Antibody side chains at the surface of FliS

The target was the flagellar biosynthesis protein FliS from Lachnospiraceae, and the site was a helical surface of mixed nonpolar and polar character. The binder was an antibody Fv.

Target sequence: MIYDKYKEDTIYSMTPVELLLLLYDECMKDLRKADIALQDQDNTAFEEYIGKALKIIRYLIKTLDMSVPISKDLRRLYDYLIYDLSKIRAGGNRKADEIPKLIEIIQNLRDGFEGASMQVKDEHIVQTASVVG

Starting design: VH: QITLKESGPTLVKPTQTLTLTCTFSGFSLSTPTAKVSWIRQPPGKALEWLASIGALFYKLNNPSLKSRLTVTKDTSKNQVVLTMTNMDPVDTATYYCARLERVSSRFLLFSIWGQGTLVTVSS VL: DIQMTQSPSSLSTSVGDRVTITCRASQDISNYLAWYQQKPGKAPKLLIYAADNLESGVASRFSGSGSGTDFTFTISSLQPEDVATYFCQQGDRHPITFGQGTKLEIK

Structure prediction before any mutation:
Amino acid sequence: MIYDKYKEDTIYSMTPVELLLLLYDECMKDLRKADIALQDQDNTAFEEYIGKALKIIRYLIKTLDMSVPISKDLRRLYDYLIYDLSKIRAGGNRKADEIPKLIEIIQNLRDGFEGASMQVKDEHIVQTASVVG
Amino acid sequence: QITLKESGPTLVKPTQTLTLTCTFSGFSLSTPTAKVSWIRQPPGKALEWLASIGALFYKLNNPSLKSRLTVTKDTSKNQVVLTMTNMDPVDTATYYCARLERVSSRFLLFSIWGQGTLVTVSS
Amino acid sequence: DIQMTQSPSSLSTSVGDRVTITCRASQDISNYLAWYQQKPGKAPKLLIYAADNLESGVASRFSGSGSGTDFTFTISSLQPEDVATYFCQQGDRHPITFGQGTKLEIK
Repeated sequence: MIYDKYKEDTIYSMTPVELLLLLYDECMKDLRKADIALQDQDNTAFEEYIGKALKIIRYLIKTLDMSVPISKDLRRLYDYLIYDLSKIRAGGNRKADEIPKLIEIIQNLRDGFEGASMQVKDEHIVQTASVVG
Repeated sequence: QITLKESGPTLVKPTQTLTLTCTFSGFSLSTPTAKVSWIRQPPGKALEWLASIGALFYKLNNPSLKSRLTVTKDTSKNQVVLTMTNMDPVDTATYYCARLERVSSRFLLFSIWGQGTLVTVSS
Repeated sequence: DIQMTQSPSSLSTSVGDRVTITCRASQDISNYLAWYQQKPGKAPKLLIYAADNLESGVASRFSGSGSGTDFTFTISSLQPEDVATYFCQQGDRHPITFGQGTKLEIK
């Protein structure tokens, strides 16, 4: 679980946006480790890290409030990430730059939400899954 | 062969709203990594980043300009629009749009620039 | 915000001379620095990215070095067409910021 790496009291004190940014950061860390493992031909590590990244994206999909207009576009983007990562996991589309391209997409999402949180907070995107406290 | 071109008024009166359009080709904002920025350069002064917009959710304004800036896009027309309110003579500058790129998953830079358009703010 | 400070602000030297321009960041930016050339009345042109990588199509007399906070841009042998203002840009974090520029002239 994602919060096995963090103390529970730290996670429960986060705003929904802070948790979203953490999930993007953890997903990118897992994808970087998967990319290194792929280059090193370490299939055990690769399967571990690609699986962790996919779990985070599936969690992000599960937590979407589909009543918010932005969520339809986020869902399409998350579906693309799942599709492409699953293809890479299955042995297809393993060009050297493919995992780095997906990391850049996630970094752009992170930058956008971080920028928005500095101006106007939008808690609807993370509301259903991250509000446990 | 990526190109960008700025268009809009060259003379604006103080307090008026400036609207500039960047028309580009060779890429599309439907691509998840595509981004366009607005940068200005007052005569004889340093360049200043104003705003950036990209595919879905990538939208940032320079906080030093507060709520004066609005950046929008029209993906079907390959256009990005900058709106800047309450113009003042200190805002006289050459305004550029540029392709914003991320290198090594983090580093942001401006790979291709438009020719720029001089906007003068005076009564 | 990260302030970028260039030195010198202007430089006048002869064709064939070695030119050195420095850029200092107010905080550690790793190697996330770019160098641009801007000729009068023209848009900036990217020369060097990630501190020391030459952009495609840029002459080999241009080079860069440094990491952290201190960066150097070098023209190994100045040519007449190199008369321009040169400036650095950090791309590590928002807001993206630029150095004030170094105006290069030929004696």

The site included nonpolar I70, L74, L77, I105, L109 and F113, acidic D73, E104 and D111, and the amides Q107 and N108. Target residues carry no prefix, H: and L: mark the antibody's heavy and light chains, and numbering is sequential along each chain. All structures were predicted, and every binding outcome was inferred from them without measurement. Each candidate was made from the running best, initially the starting design, and compared with it.

1. The H:N61T variant's predicted affinity rose above the running best. In CDR-H2, the asparagine had only grazed Q119, and threonine did the same. The replacement traded an amide for a shorter, branched side chain with a hydroxyl, but these faint contacts did not explain the gain. H:N61T was carried forward.

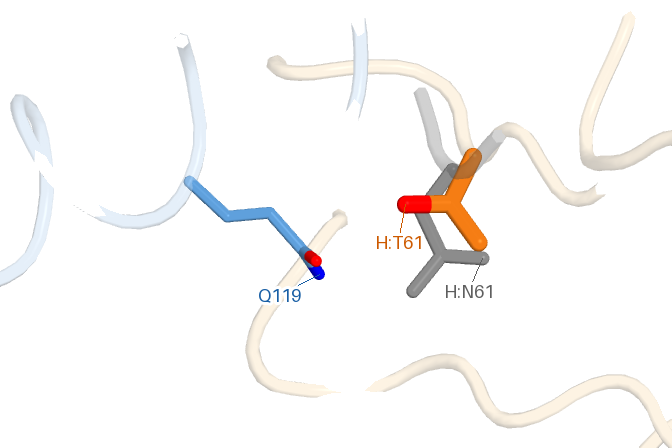
H:N61T beside Q119, with the old side chain gray, the new one orange and the target blue. Each close-up shows one of several predicted models, with close polar atoms joined by dashes; the text goes by what most predictions agree on, which may be fewer bonds.

2. Basically, H:Y58V pushed predicted binding far downward. The CDR-H2 tyrosine had rested against N108 and D111, whereas with valine the antibody could not be placed reliably on the target. Valine has neither the reach of the ring nor its hydroxyl, and either loss could have mattered on this polar patch. The tyrosine stayed.

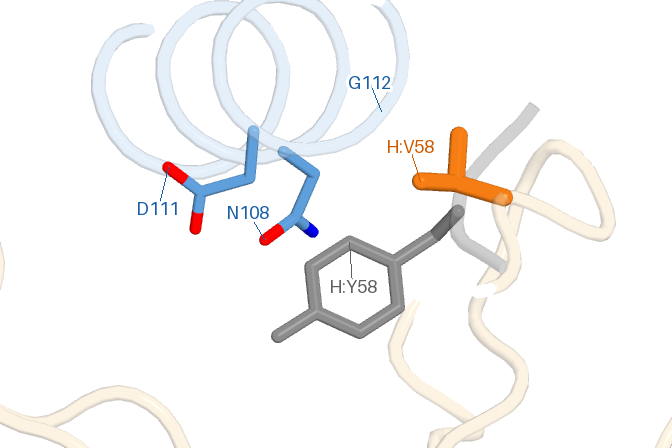
H:Y58V laid onto the earlier design's pose, with N108, D111 and G112.

3. Had H:L56K been adopted, the target would have been held far more weakly, by prediction. This CDR-H2 leucine had lain against D73 and L77, and the lysine candidate gave no dependable complex. A positive charge might seem a natural partner for D73, but the position apparently needed a nonpolar side chain to cover L77.

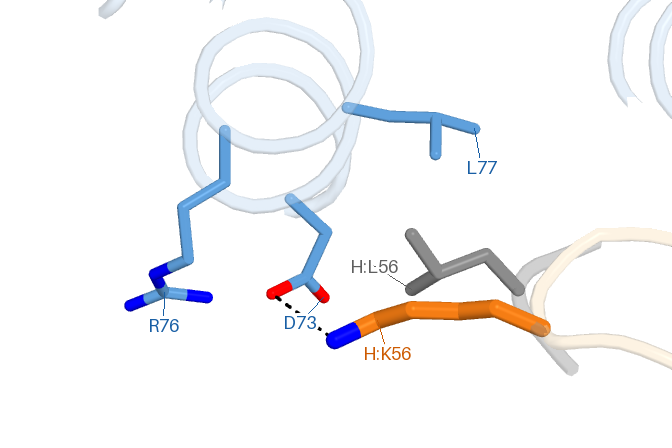
H:L56K with target residues D73, R76 and L77.

4. Model output for H:F57L: essentially unaltered binding to the target. Phenylalanine in CDR-H2 had touched I70, L74 and L109, while leucine kept only I70. A smaller hydrophobic side chain seemed sufficient, suggesting that the aromatic ring was dispensable. With no clear gain, the running best kept its phenylalanine.

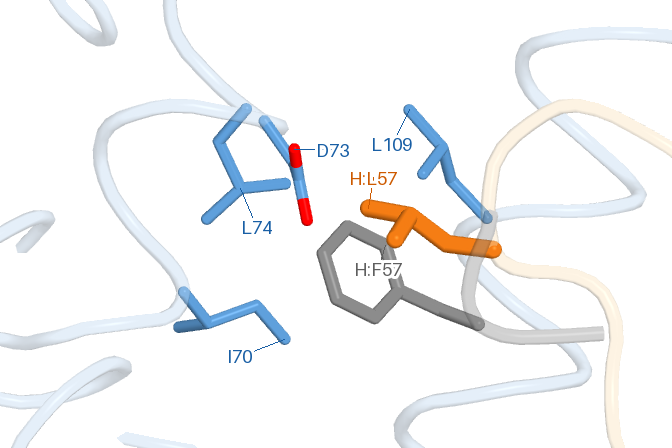
H:F57L among I70, D73, L74 and L109.

5. The H:T33H variant's computed affinity stayed about level with the running best. Threonine in CDR-H1 had leaned on E104. Histidine kept that contact, added a hydrogen bond to it and reached I105, but neighboring H:P32 lost its own contact with I105. Gain and loss may have cancelled, and the replacement was not kept.

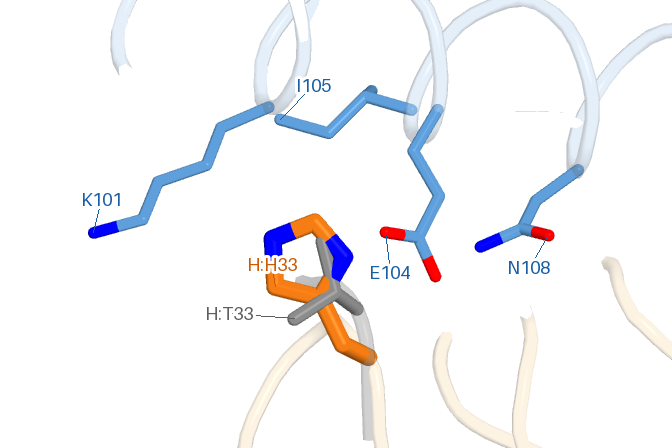
H:T33H near K101, E104, I105 and N108.

6. In short, H:S105P drove modelled binding sharply downward. The CDR-H3 serine had sat against I103, and with proline no trustworthy bound arrangement emerged. Proline restricts the backbone and removes its amide hydrogen, so the cost may have come from a distorted loop as well as from the local contact. Serine was retained.

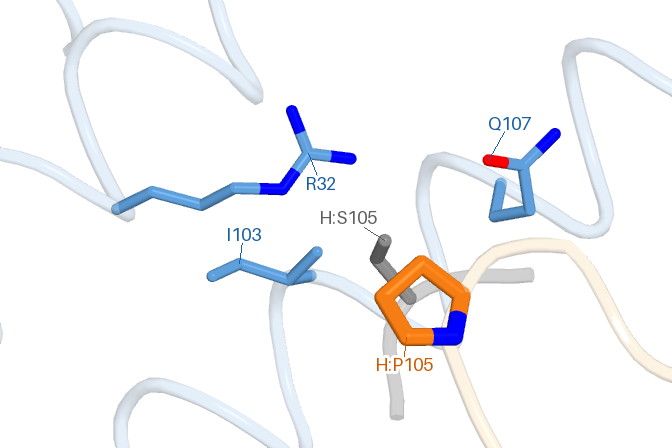
H:S105P with target residues R32, I103 and Q107.

7. With H:L56G adopted, the target would be expected to be held more weakly. Glycine removed the side chain that had met D73 and L77, and the antibody's placement became uncertain. Together with the lysine result, this suggested that nonpolar bulk was useful here, although glycine could also have loosened CDR-H2. Leucine remained.

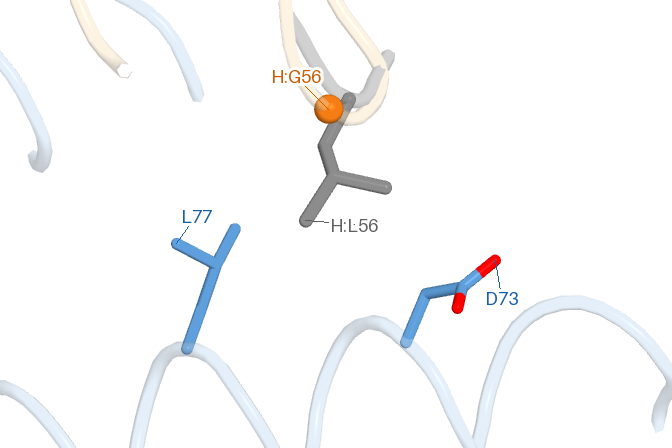
H:L56G beside D73 and L77.

8. Model output for L:H94R: impaired binding to the target. The CDR-L3 histidine had only brushed D111, and the arginine candidate yielded no reliable complex. Arginine can pair with an acid, but only with suitable room and geometry, which may have been lacking. The contacts did not settle the cause, and histidine was kept.

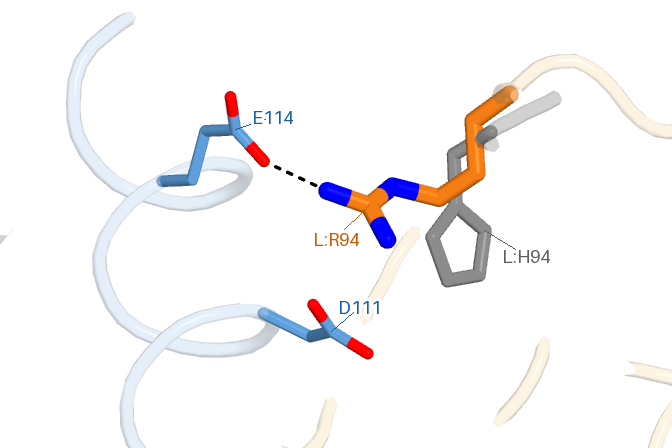
L:H94R near D111 and E114.

9. The H:R102N variant's predicted affinity remained roughly level with the running best. In CDR-H3, arginine had contacted E104 and Q107, hydrogen-bonded to N108 and formed a salt bridge with D111. Asparagine preserved the E104 contact and the N108 bond. Elsewhere, H:P32 reached L77, H:T33 reached I105, and H:K35 exchanged its E104 salt bridge for a hydrogen bond to N108. These adjustments plausibly offset the lost charge pairs, but arginine stayed in the running best.

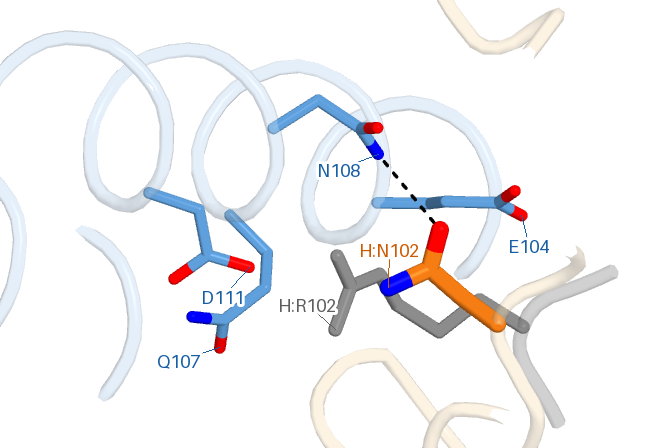
H:R102N with E104, Q107, N108 and D111.

10. Basically, H:F57S sent computed binding steeply downward. Phenylalanine had covered I70, L74 and L109, whereas serine left the complex poorly defined. Since leucine had been tolerated here, the likely problem was that a small polar side chain could not cover this hydrophobic patch. The candidate was set aside.

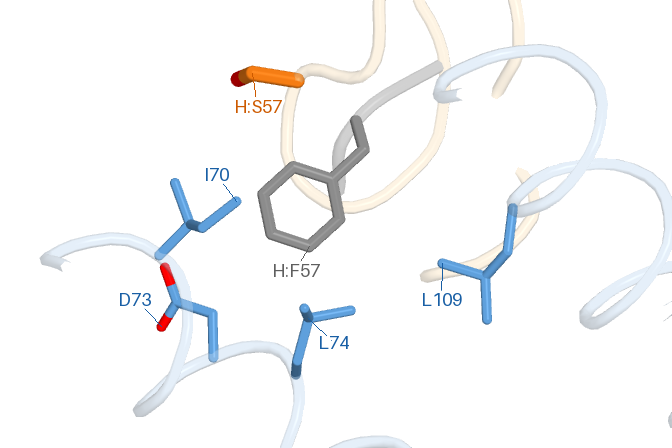
H:F57S laid onto the earlier design's pose, with I70, D73, L74 and L109.

11. Had H:L108N been adopted, the predicted hold on the target would have been much weaker. This CDR-H3 leucine had made only glancing contact with D111, yet asparagine left no credible docking arrangement. So slight a contact did not explain the loss. The leucine, which was kept, may have supported the loop or the pairing of the antibody's chains.

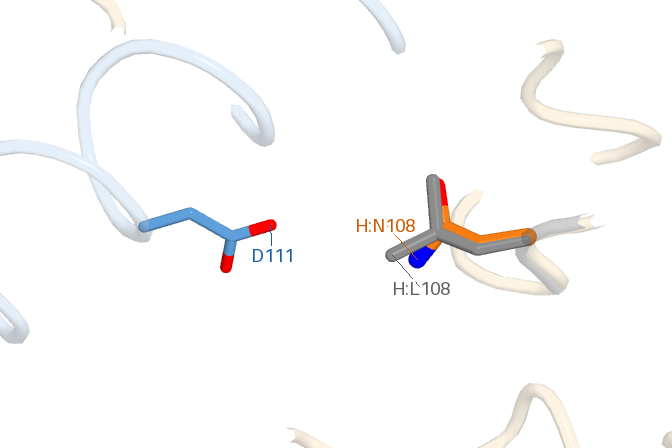
H:L108N laid onto the earlier design's pose, beside D111.

12. Model output for H:F57I: improved binding to the target. Where phenylalanine had met I70, L74 and L109, isoleucine met L109, G112, F113 and I125. Neighboring H:L56 took over I70 and L74, and H:P32 gained L77. Leucine, of equal size, had only broken even, so isoleucine's branching close to the backbone probably let the loop fit the nonpolar surface better. H:F57I joined H:N61T in the running best.

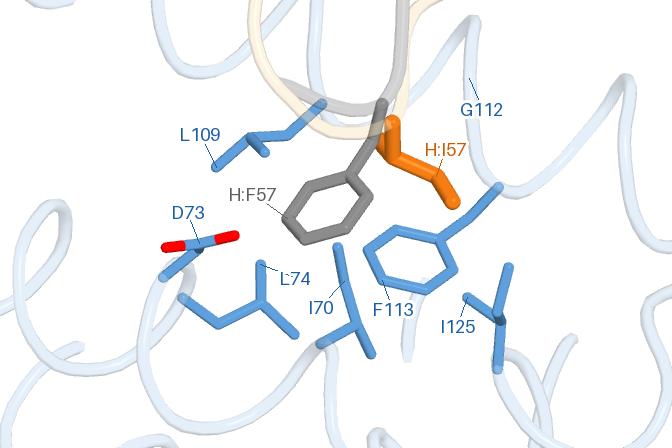
H:F57I among I70, L74, L109, G112, F113 and I125.

13. The H:K35R variant's modelled affinity sank far below the running best. Lysine in CDR-H1 had formed a salt bridge with E104, but with arginine no binding mode could be assigned with confidence. The charge was unchanged, so the larger, flat guanidinium group probably fitted poorly where the slender lysine had sat. Lysine stayed.

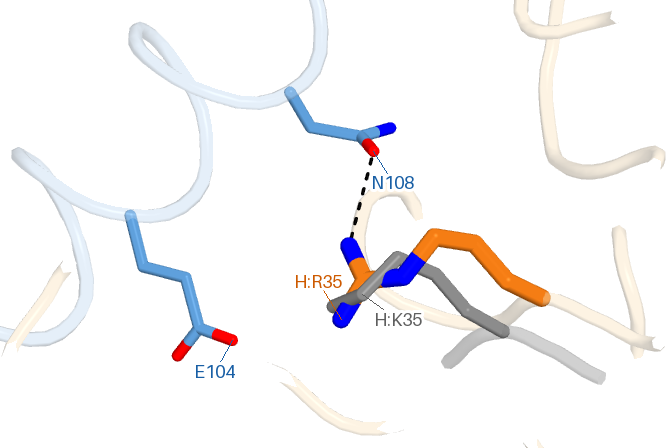
H:K35R beside E104 and N108.

14. Put simply, H:R106G pushed predicted binding downward. The CDR-H3 arginine had merely skimmed Q107, and glycine made no consistent target contact. Over in CDR-H2, H:L56 lost I70, and H:I57 lost L109 and I125. A more flexible CDR-H3 may have changed how the whole antibody sat on the helices. The replacement was dropped.

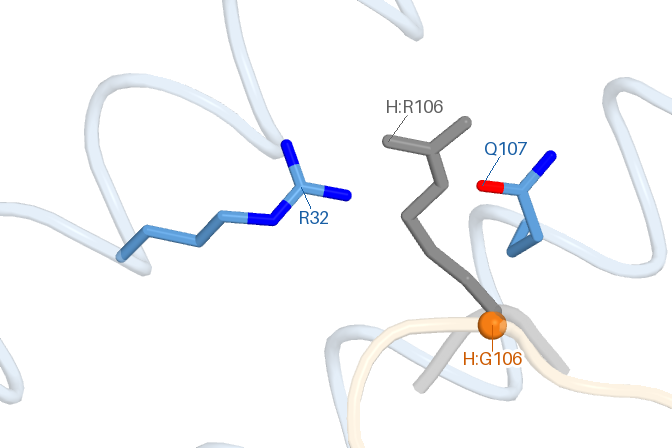
H:R106G with target residues R32 and Q107.

15. With H:Y58F in place, the target would have been held far more weakly, according to the prediction. Tyrosine had lain against N108 and D111, and although phenylalanine kept the ring, it gave no dependable complex. Only the hydroxyl was missing, which pointed to a polar role for that group, though no specific hydrogen bond from it to the target was identified. Tyrosine was retained.

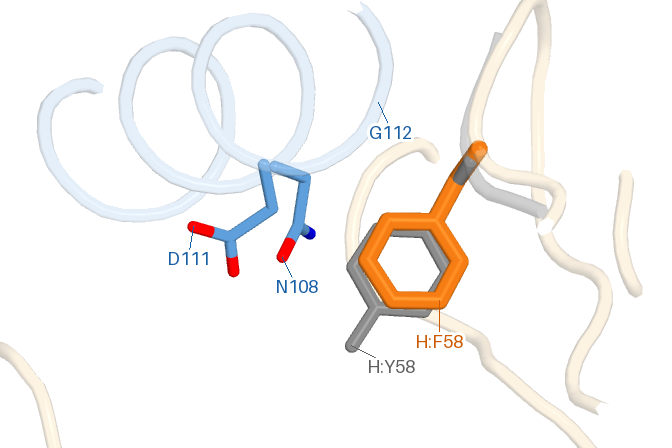
H:Y58F near N108, D111 and G112.

16. Model output for H:L60F: stronger binding to the target. The CDR-H2 leucine had hardly reached D111 and G115, whereas phenylalanine settled against D111, and H:K35 gained contact with N108. In exchange, H:L56 lost I70, H:I57 lost I125, and H:T61 lost a hydrogen bond that it had by then formed with Q119. The broad ring perhaps filled this edge of the interface well enough to outweigh those losses. H:L60F was carried forward.

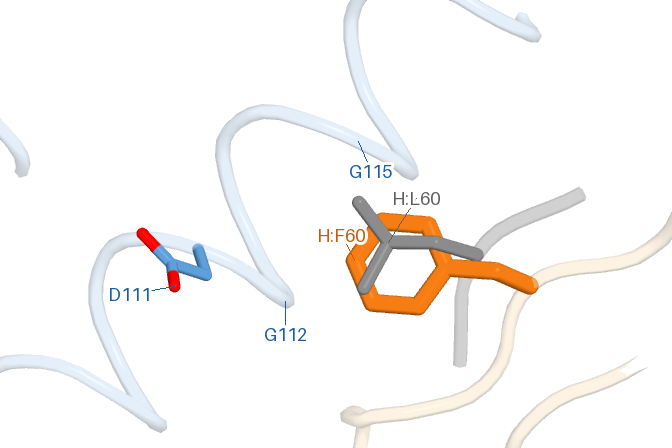
H:L60F with D111, G112 and G115.

17. The H:Y58H variant's expected affinity fell far below the running best. Tyrosine's contacts with N108 and D111 gave way to an uncertain placement of the antibody. Histidine is both aromatic and polar, but its smaller ring presumably could not put a polar group where the tyrosine hydroxyl had been. The running best was unchanged.

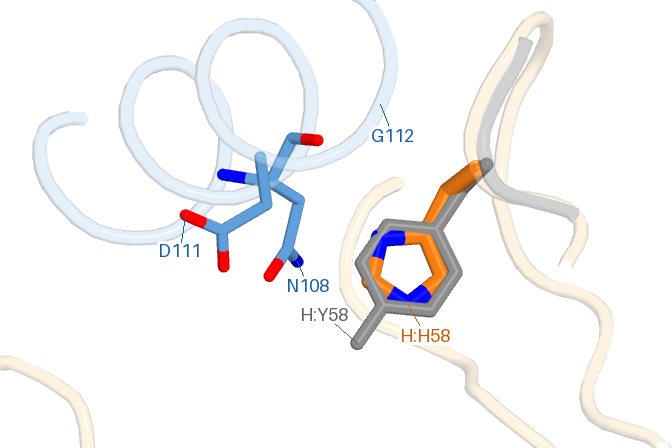
H:Y58H beside N108, D111 and G112.

The overall best design was H:N61T + H:F57I + H:L60F. Its predicted binding was far better than that of the start, and its interface was modelled with moderate confidence.

Final design: VH: QITLKESGPTLVKPTQTLTLTCTFSGFSLSTPTAKVSWIRQPPGKALEWLASIGALIYKFTNPSLKSRLTVTKDTSKNQVVLTMTNMDPVDTATYYCARLERVSSRFLLFSIWGQGTLVTVSS VL: DIQMTQSPSSLSTSVGDRVTITCRASQDISNYLAWYQQKPGKAPKLLIYAADNLESGVASRFSGSGSGTDFTFTISSLQPEDVATYFCQQGDRHPITFGQGTKLEIK

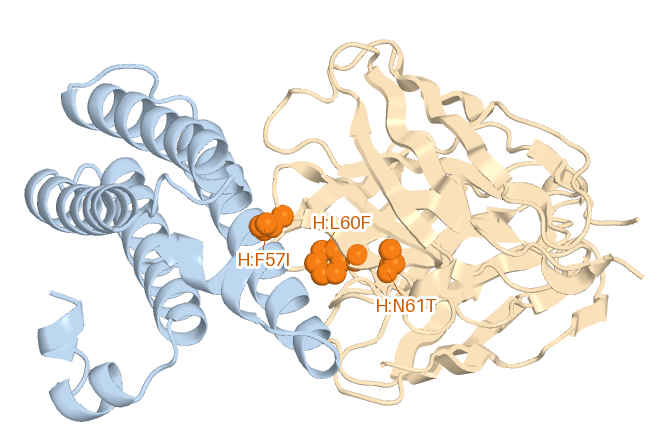
The final complex, with the target pale blue, the binder pale orange and the side chains of H:N61T + H:F57I + H:L60F as orange spheres.

Against FliS, the predictions favored hydrophobic CDR-H2 side chains on the nonpolar part of the site. In the final complex, H:L56 lay against D73, L74 and L77, and H:I57 against I70, G112 and F113. Shape seemed to matter at H:57, where isoleucine outranked phenylalanine and leucine only matched it. Nearby, phenylalanine was preferred at H:60, against D111, and threonine at H:61, for unclear reasons.

On the polar part, the predictions favored tyrosine specifically at H:58, over N108 and D111, and lysine at H:35, paired with E104. H:P32 and H:T33 added contacts with I105 and E104, respectively, and H:33 also tolerated histidine. H:102 accepted arginine or asparagine, both of which touched E104 and hydrogen-bonded to N108.

The predictions disfavored lysine or glycine at H:56, serine at H:57, every tested substitute for H:Y58, and arginine at H:35 or L:94, despite the nearby acids. They also argued against proline at H:105, glycine at H:106 and asparagine at H:108, where CDR-H3 residues with little direct contact may have held the loop in shape.